The target is a lipoyl-binding domain-containing protein from Acidobacteriota. The site is a patch of strands and loops where several methionines and a lysine offer a mix of greasy surface and positive charge. The binder is an 85-residue helical minibinder. All structures and binding effects here are computed, not measured.

Target: MKLTAEQNNEQHEIELTQNGSNLTAEIDGKKYEIEASELEPNVYLLKHENKIFQIFVAPNNKPSEPFTVTVGNHNFEIKIFNPKRLRGTGAESGQSEGASEIKTAMPGKVVRVLAEVGAEIKQGDGVIIVEAMKMQNEMKSPKDGVIKEIRFAEGATVNAGDILVVIE

Starting binder: GKKEELIRSYLLQIWVLGKLAGFSDKDIKEMIEEFLEYVEKNGMSEKEIENYFKNLVMMFMNNMGIEIDKEEARKIIELLRELLQ

Co-folded model of the target and the binder:
């Protein structure tokens, strides 16, 4: 399961894999092996490298608000950005990448750009049409997301392996 | 050599697939010329040509309303190569 967390105006990418009480967390490229238990509602016990942490997460039912997390005498404000349904159901699948690229497999020409930078799109939405060998290929978004970058304009020639669109 | 024989097989396959997809003889001739020009311009290896052609087969099938993956494309290429010998 992939998540984005914000703390102190800095974003962190988190990938979680859970097997019972055992968690593997990859945070910004670093791996952590954690044993976690819920002692009471909003109270968690984490074990990492022979250290035990008791963690209180303030009851917060609004997904847009930061969580207040207390560890000992320290408070942290952490905002979690959840992907919509794809991350909620299949976060550990290959489709849970933070960014996806639409690449052309063949040389061709961009015929039409169907979406704009900043547009929200859903999996399967047409994003760009490329013509190769007199055949038009409507290339579709592999996931729900937002168009971050469109690297080629209509009429542009593209080569095999070129990244045409970046979706986050 | 072997490379020229493989290219000849691919040209015949473009002809067959183009006819099945409903392209005119003129369009198919232009497809063949585009294929040969791209291969020559980029100095493509046999493996690079094979990968390019798998994607081309997938495009022909999609143009006919049939979605296939690369393994299915490979099987179609092998079948056509045997039929066109």
């Amino acid at each position: 399961m992939k998540l984005t967390a914000e703390q102190n105006n800095e974003q962190h990418e988190i990938e979680l894999t859970q097997n019972g009480s055992n968690l593997t967390a990859e945070i910004d490229g670093k791996k952590y092996e954690i044993e976690a238990s819920e002692l009471e509602p909003n109270v968690y016990l984490l074990k990492h490298e022979n250290k035990i942490f008791q963690i209180f997460v303030a009851p917060n039912n609004k997904p847009s608000e930061p969580f207040t997390v207390t560890v000992g005498n320290h408070n942290f404000e952490i905002k979690i950005f959840n992907p919509k349904r794809l991350r909620g159901t299949g976060a550990e699948s290959g489709q849970s990448e933070g960014a996806s690229e639409i690449k052309t497999a063949m040389p061709g020409k961009v015929v039409r750009v169907l979406a704009e930078v900043g547009a929200e799109i859903k999996q399967g939405d047409g994003v760009i049409i490329v013509e190769a060998m007199k055949m038009q290929n409507e290339m579709k978004s592999p996931k729900d997301g937002v168009i971050k970058e469109i690297r080629f304009a209509e009429g542009a020639t593209v080569n095999a392996g070129d990244i045409l669109v970046v979706i986050e | 050599g072997k490379k020229e024989e493989l290219i000849r097989s691919y040209l015949l396959q473009i002809w067959v697939l183009g006819k099945l997809a409903g392209f005119s003889d003129k369009d198919i001739k232009e497809m063949i010329e585009e294929f040969l020009e791209y291969v020559e311009k980029n100095g493509m290896s046999e493996k690079e040509i094979e990968n390019y052609f798998k994607n081309l087969v997938m495009m022909f099938m999609n143009n006919m309303g049939i979605e296939i993956d690369k393994e299915e494309a490979r099987k179609i290429i092998e079948l056509l190569r045997e039929l066109l010998q």

At the start, the binder's second helix lies against target P107, M133 and K134, while its third covers target A105 to P107, A132, M133 and M135.

## M31P and F60Y

Is pairing M31P with F60Y predicted to harm binding? Yes, it does worse than the starting design. Binder M31 in helix 2 rests on target M133 and K134, and binder F60 in helix 3 on target M135. The mutant has no reliable pose. Proline may disrupt the helix, or tyrosine's hydroxyl may fit poorly against methionine, but the pair cannot tell us which.

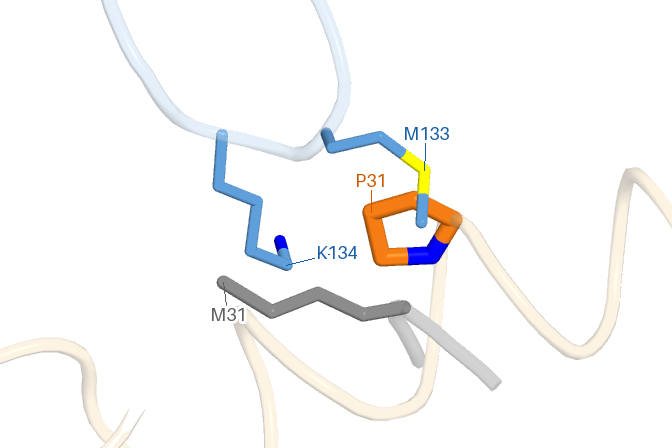
M31P beside target M133 and K134, with the old side chain gray, the new one orange and target residues blue. Throughout, dashed lines are the polar contacts of just the one model drawn; the text counts only contacts that most of the models share.

## M59W and N62K

Would M59W with N62K strengthen the binder's grip? Yes, predicted binding improves, and both mutations carry forward. In helix 3, M59 touches target M106, A132 and M135. Tryptophan keeps those and adds V130, E131 and N137. N62 has no lasting contact, whereas the longer lysine hydrogen-bonds to target N137 and the backbone of E138. Binder E34 also gains a hydrogen bond to the backbone of target M133. Both new side chains extend the interface, so either could be responsible.

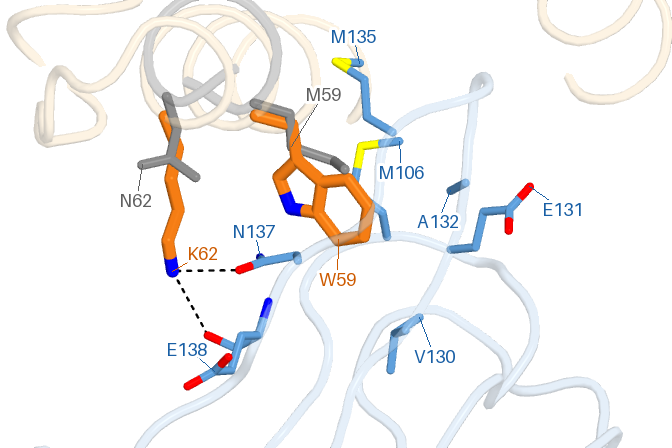
M59W and N62K with target M106, V130, E131, A132, M135, N137 and E138.

## F23K

How does F23K affect affinity? It raises predicted affinity greatly, making this the best design so far. F23, in a binder loop, lies against target K134 and M135; lysine keeps only M135. Elsewhere, binder W59 gains contact with target M139 and hydrogen bonds to the A132 backbone and, through its own backbone, to N137. The binder loses D27's salt bridge to K134, N55's contact with M106 and K62's hydrogen bond to N137. Perhaps a flexible loop residue lets W59 settle in better.

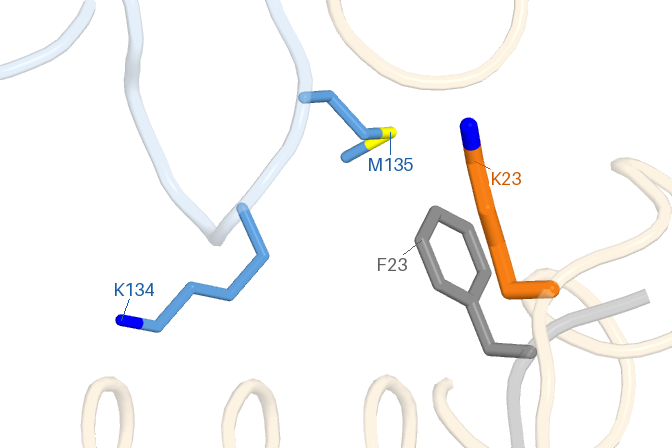
F23K beside target K134 and M135.

## E40I

What does E40I do to binding? Nothing notable in the prediction, so E40 stays. Neither glutamate nor isoleucine at this helix 2 position keeps contact with the target, which probably explains why the charge makes little difference.

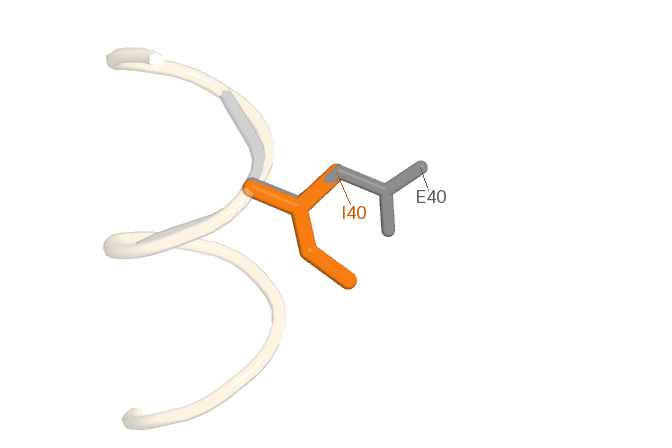
E40I, with no target residue close enough to draw.

## L56F

Does L56F at least equal the best design so far? Yes, it roughly matches it in predicted binding, but is not kept. L56 in helix 3 sits against target M106 and M133, and phenylalanine adds M135. The binder shifts, however, and its K23 loses touch with M135, so the gain and loss may cancel.

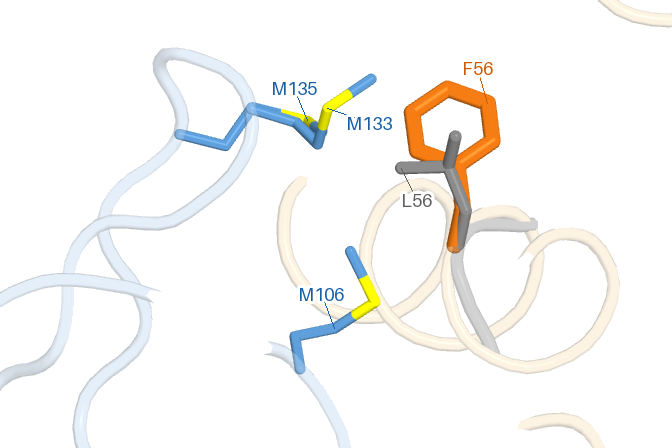
L56F among target M106, M133 and M135.

## E34L and F35L

Are E34L and F35L together deleterious? Yes, predicted binding is far worse. In helix 2, E34 lies against target M133 and hydrogen-bonds to its backbone, while F35 only grazes that residue. With two leucines, the binder cannot be placed with confidence. Leucine's side chain cannot form that hydrogen bond, though shrinking F35 may also matter.

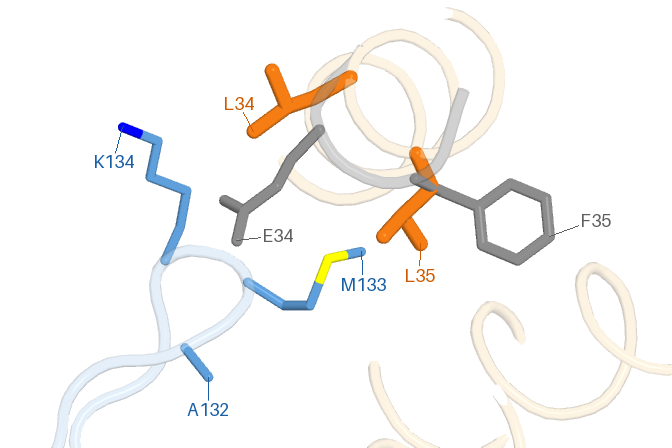
E34L and F35L near target A132, M133 and K134.

## E30L and M31D

Would E30L with M31D tighten the grip? No, the modelled grip is much weaker. Binder E30 forms a salt bridge with target K134, and M31 nestles against M133, K134 and M135. The mutant's position is uncertain. It removes the lysine's charged partner and puts a charge against methionines, either of which could be costly.

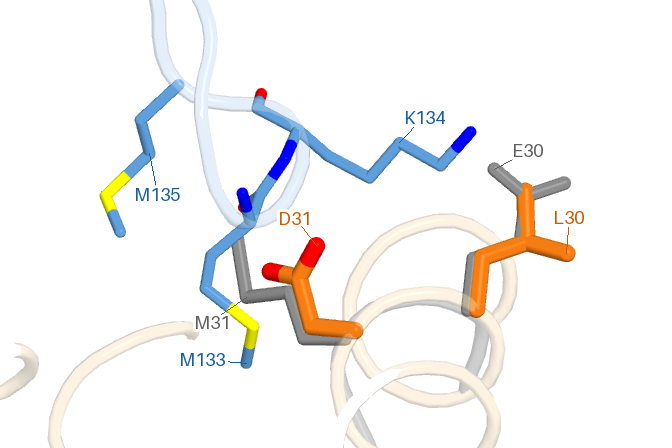
E30L and M31D beside target M133, K134 and M135.

## E34W

What happens to affinity with E34W? The prediction drops sharply, and no dependable pose emerges. This time binder E34 changes alone, so the position itself matters. Tryptophan offers plenty of surface for target M133, but it probably crowds the spot and cannot accept a backbone hydrogen bond as glutamate can.

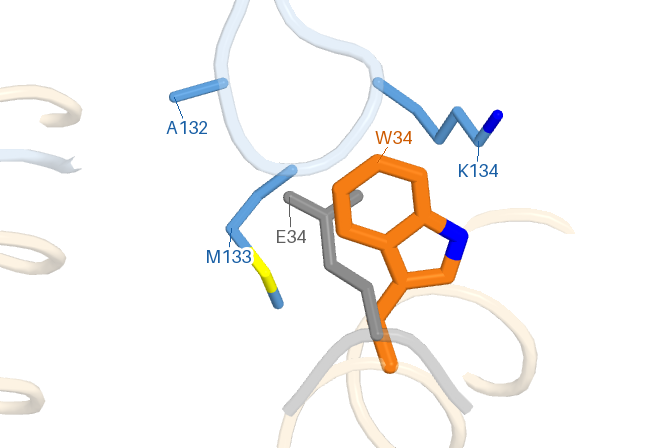
E34W near target A132, M133 and K134.

## W59I

What does W59I do to binding? It greatly weakens predicted binding. Binder W59 spans target M106, V130, A132, M135, N137 and M139, with hydrogen bonds to the backbones of A132 and M135. The isoleucine mutant has no clear placement. Although hydrophobic, isoleucine is probably too small to cover this patch, and its side chain cannot hydrogen-bond.

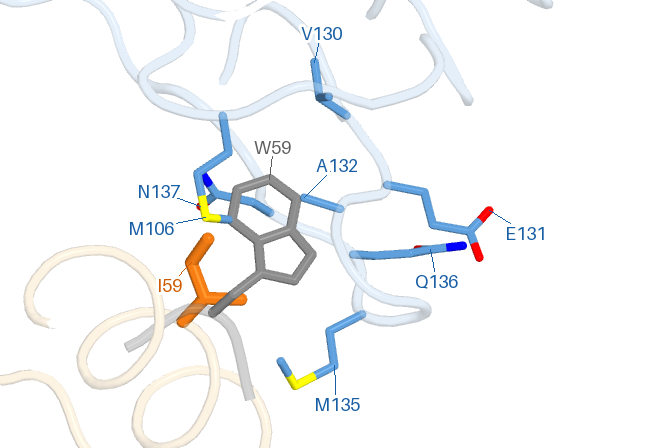
W59I among target M106, V130, A132, M135 and N137.

## Y52E

Does Y52E keep pace with the best design so far? No, it is predicted to fall far short. Y52 in helix 3 lies on target M106 and P107, and with glutamate the model finds no convincing arrangement. Aromatic rings sit well against methionine and proline, so a charged replacement likely suits this surface poorly.

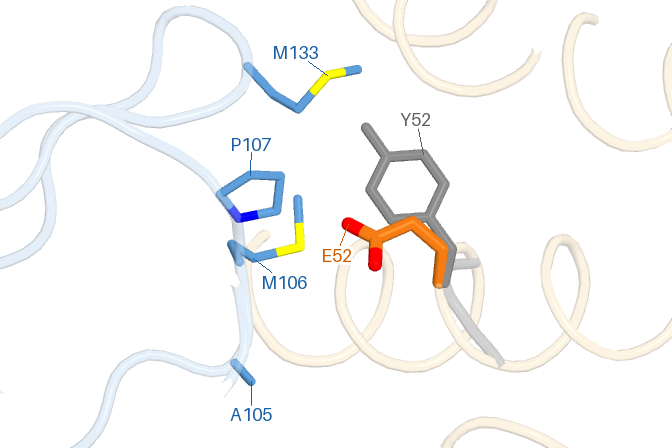
Y52E near target A105, M106, P107 and M133.

## E34A and Y52W

Is combining E34A with Y52W harmful? Yes, severely so in the prediction, and the pose is unresolved. Alanine cannot make binder E34's hydrogen bond to target M133, while tryptophan adds bulk where Y52 meets M106 and P107. Because both change together, we cannot say whether position 52 would accept tryptophan alone.

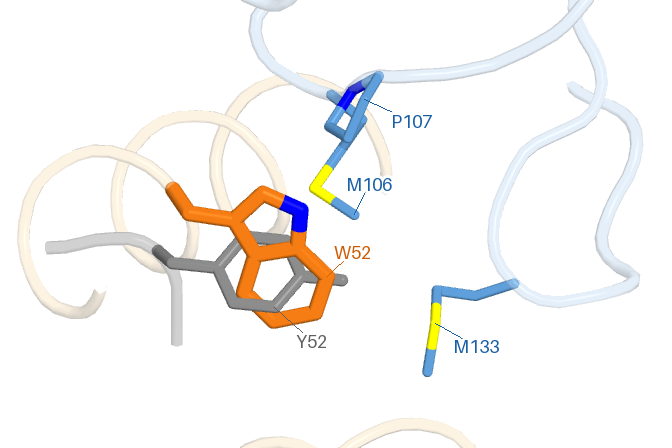
Y52W beside target M106, P107 and M133.

## W59F

Would W59F give a firmer hold? No, the computed hold is much weaker. Phenylalanine still touches target M106, A132, M135 and N137, and its backbone still hydrogen-bonds to N137. But it loses V130, M139 and the hydrogen bonds to the A132 and M135 backbones. The pose shifts, and binder N55 regains M106. An aromatic ring alone seems insufficient without tryptophan's reach and ring NH.

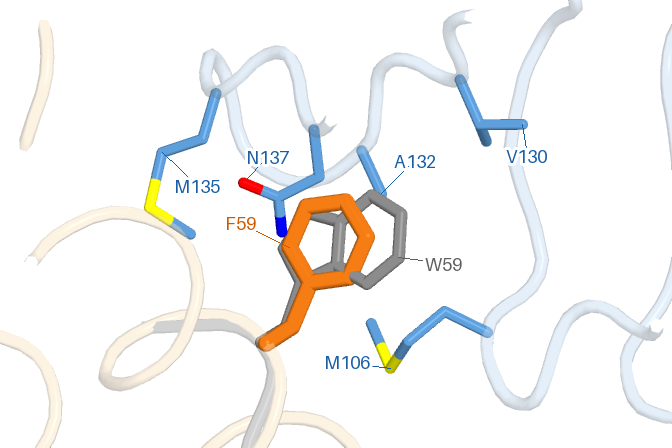
W59F among target M106, V130, A132, M135 and N137.

## W59Q

Where does W59Q take affinity? Far lower, according to the model, which gives no trustworthy pose. Glutamine can donate a hydrogen bond, but it lacks the broad face that W59 lays across the target's methionines and V130. Alongside isoleucine and phenylalanine, this suggests the position benefits from size and hydrogen bonding together.

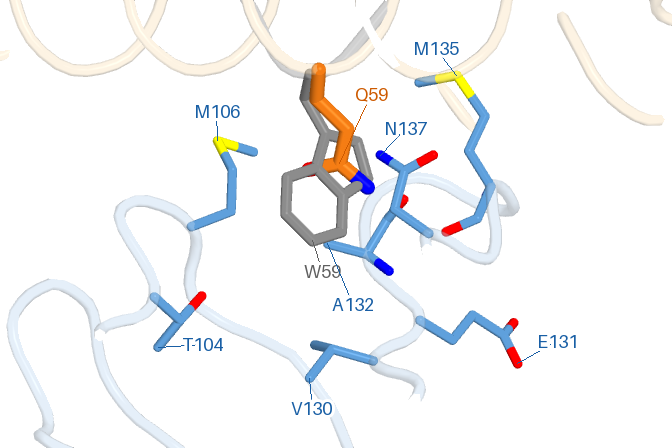
W59Q near target M106, V130, A132, M135 and N137.

## W59I and K62N

What do W59I and K62N do to binding? They sharply weaken it in the prediction, leaving the placement in doubt. The mutant gives up the tryptophan and restores the original asparagine where K62 touches target N137. W59I already does very badly alone, so this says little about position 62.

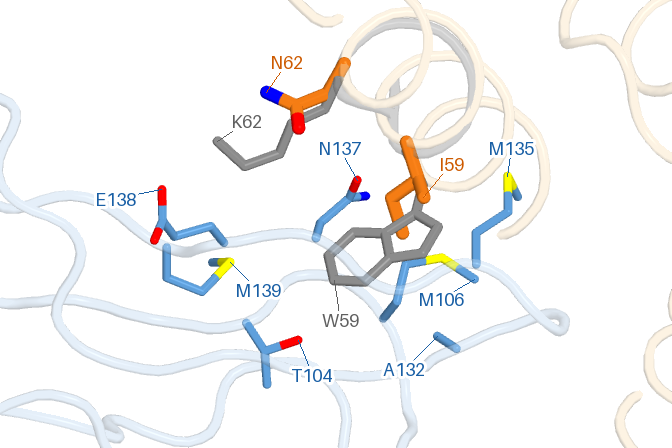
W59I and K62N near target M106, A132, M135, N137, E138 and M139.

## F35P

Is F35P at least as good as the best design so far? No, its predicted binding is far poorer, with no credible pose. Binder F35 only brushes target M133, so that contact hardly explains the result. More likely, proline distorts helix 2 next to E34, or the binder's own packing suffers without the ring.

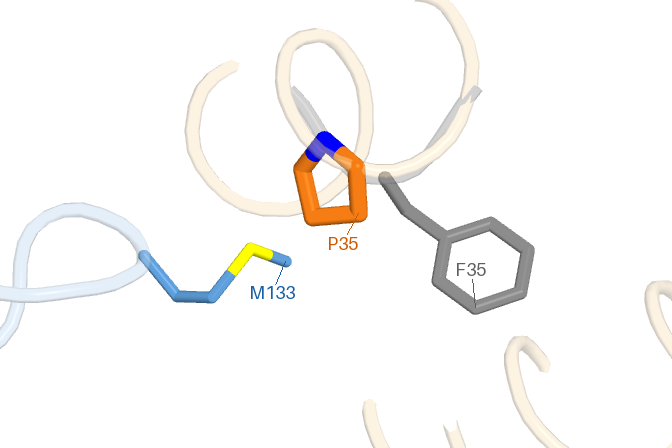
F35P near target M133.

## A21K

Is A21K deleterious to binding? No, it is predicted to help, and the mutant becomes the best design so far. A21 in helix 1 has no sustained target contact, and lysine only skims target M135. Meanwhile, binder I14 comes to rest on target M133, and K23 trades its M135 contact for a hydrogen bond to the K134 backbone. The benefit may come indirectly, through these neighbors.

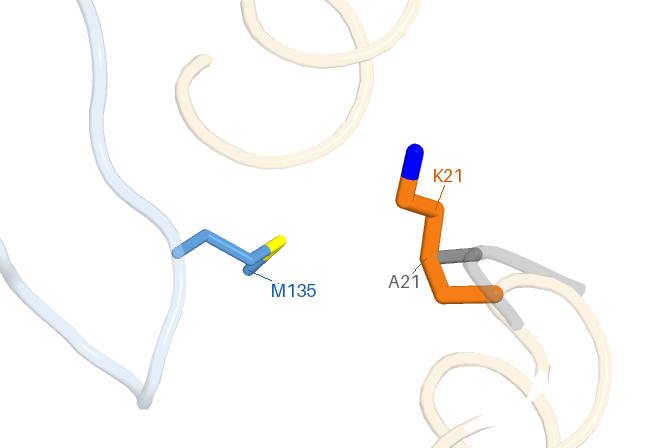
A21K near target M135.

## I49V and L56F

Would I49V with L56F strengthen the grip? No, predicted binding stays roughly where it was, and neither mutation is kept. Position 49 in helix 3 has no regular target contact before or after. F56 again adds target M135 to M106 and M133, the pose shifts, and binder F35 settles against M133. The extra contacts bring no evident advantage.

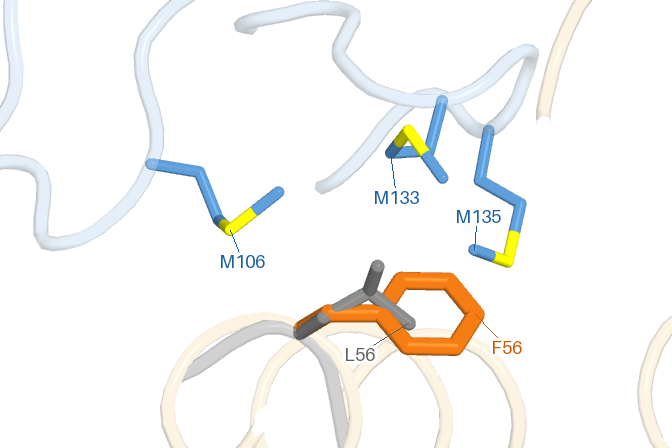
L56F with target M106, M133 and M135.

## D27E

How does D27E change affinity? It lowers predicted affinity a great deal. D27 in helix 2 makes only glancing contact with target K134. Glutamate keeps the charge but holds no target contact, and the binder shifts position. The contacts do not explain so large a loss.

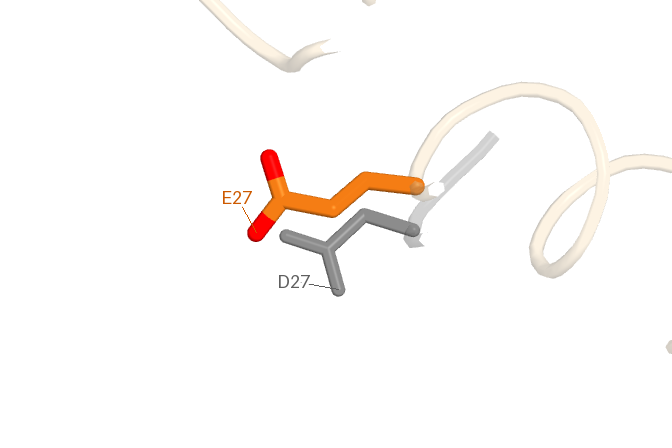
D27E, with no target residue near enough to show.

## What this target wants

The best design overall carries A21K, F23K, M59W and N62K. Its predicted binding is far better than the starting binder's, and its interface is modelled with confidence.

Final binder: GKKEELIRSYLLQIWVLGKLKGKSDKDIKEMIEEFLEYVEKNGMSEKEIENYFKNLVMWFMKNMGIEIDKEEARKIIELLRELLQ

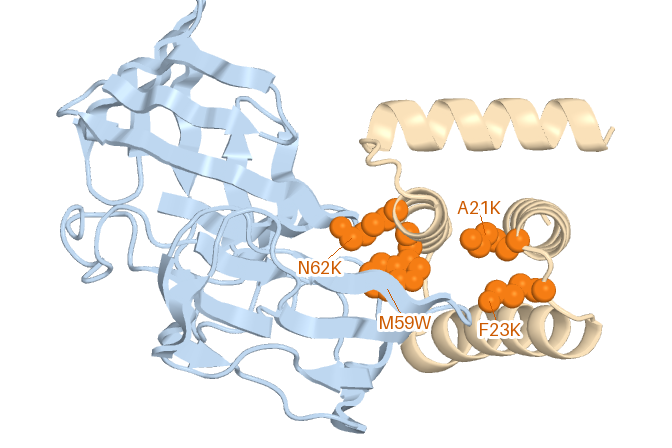
The final complex, with the target pale blue, the binder pale orange and side chains that differ from the start as orange spheres.

Above all, the predictions favor tryptophan at binder position 59, covering target M106, V130, A132, M135 and M139 while hydrogen-bonding to the target's backbone. Around it, they favor hydrophobic packing: Y52 on target M106 and P107, Y38 on P107, and I14, M31, L56 and F60 against the methionines. Position 56 accepts leucine or phenylalanine about equally.

Polar binder residues complete the modelled interface. E34 hydrogen-bonds to the backbone of target M133, and E30 pairs with K134. N55 and N63 bond to the backbones of A105 and Q136, with N63 and K62 also meeting N137. Several of these roles rest on contacts alone or on paired mutations. Lysine is favored at binder positions 21 and 23, possibly for how it lets the rest of the interface settle.

The predictions argue against smaller side chains at binder position 59, replacing E34, a negative charge at 52, proline in helix 2, and even the modest step from aspartate to glutamate at 27.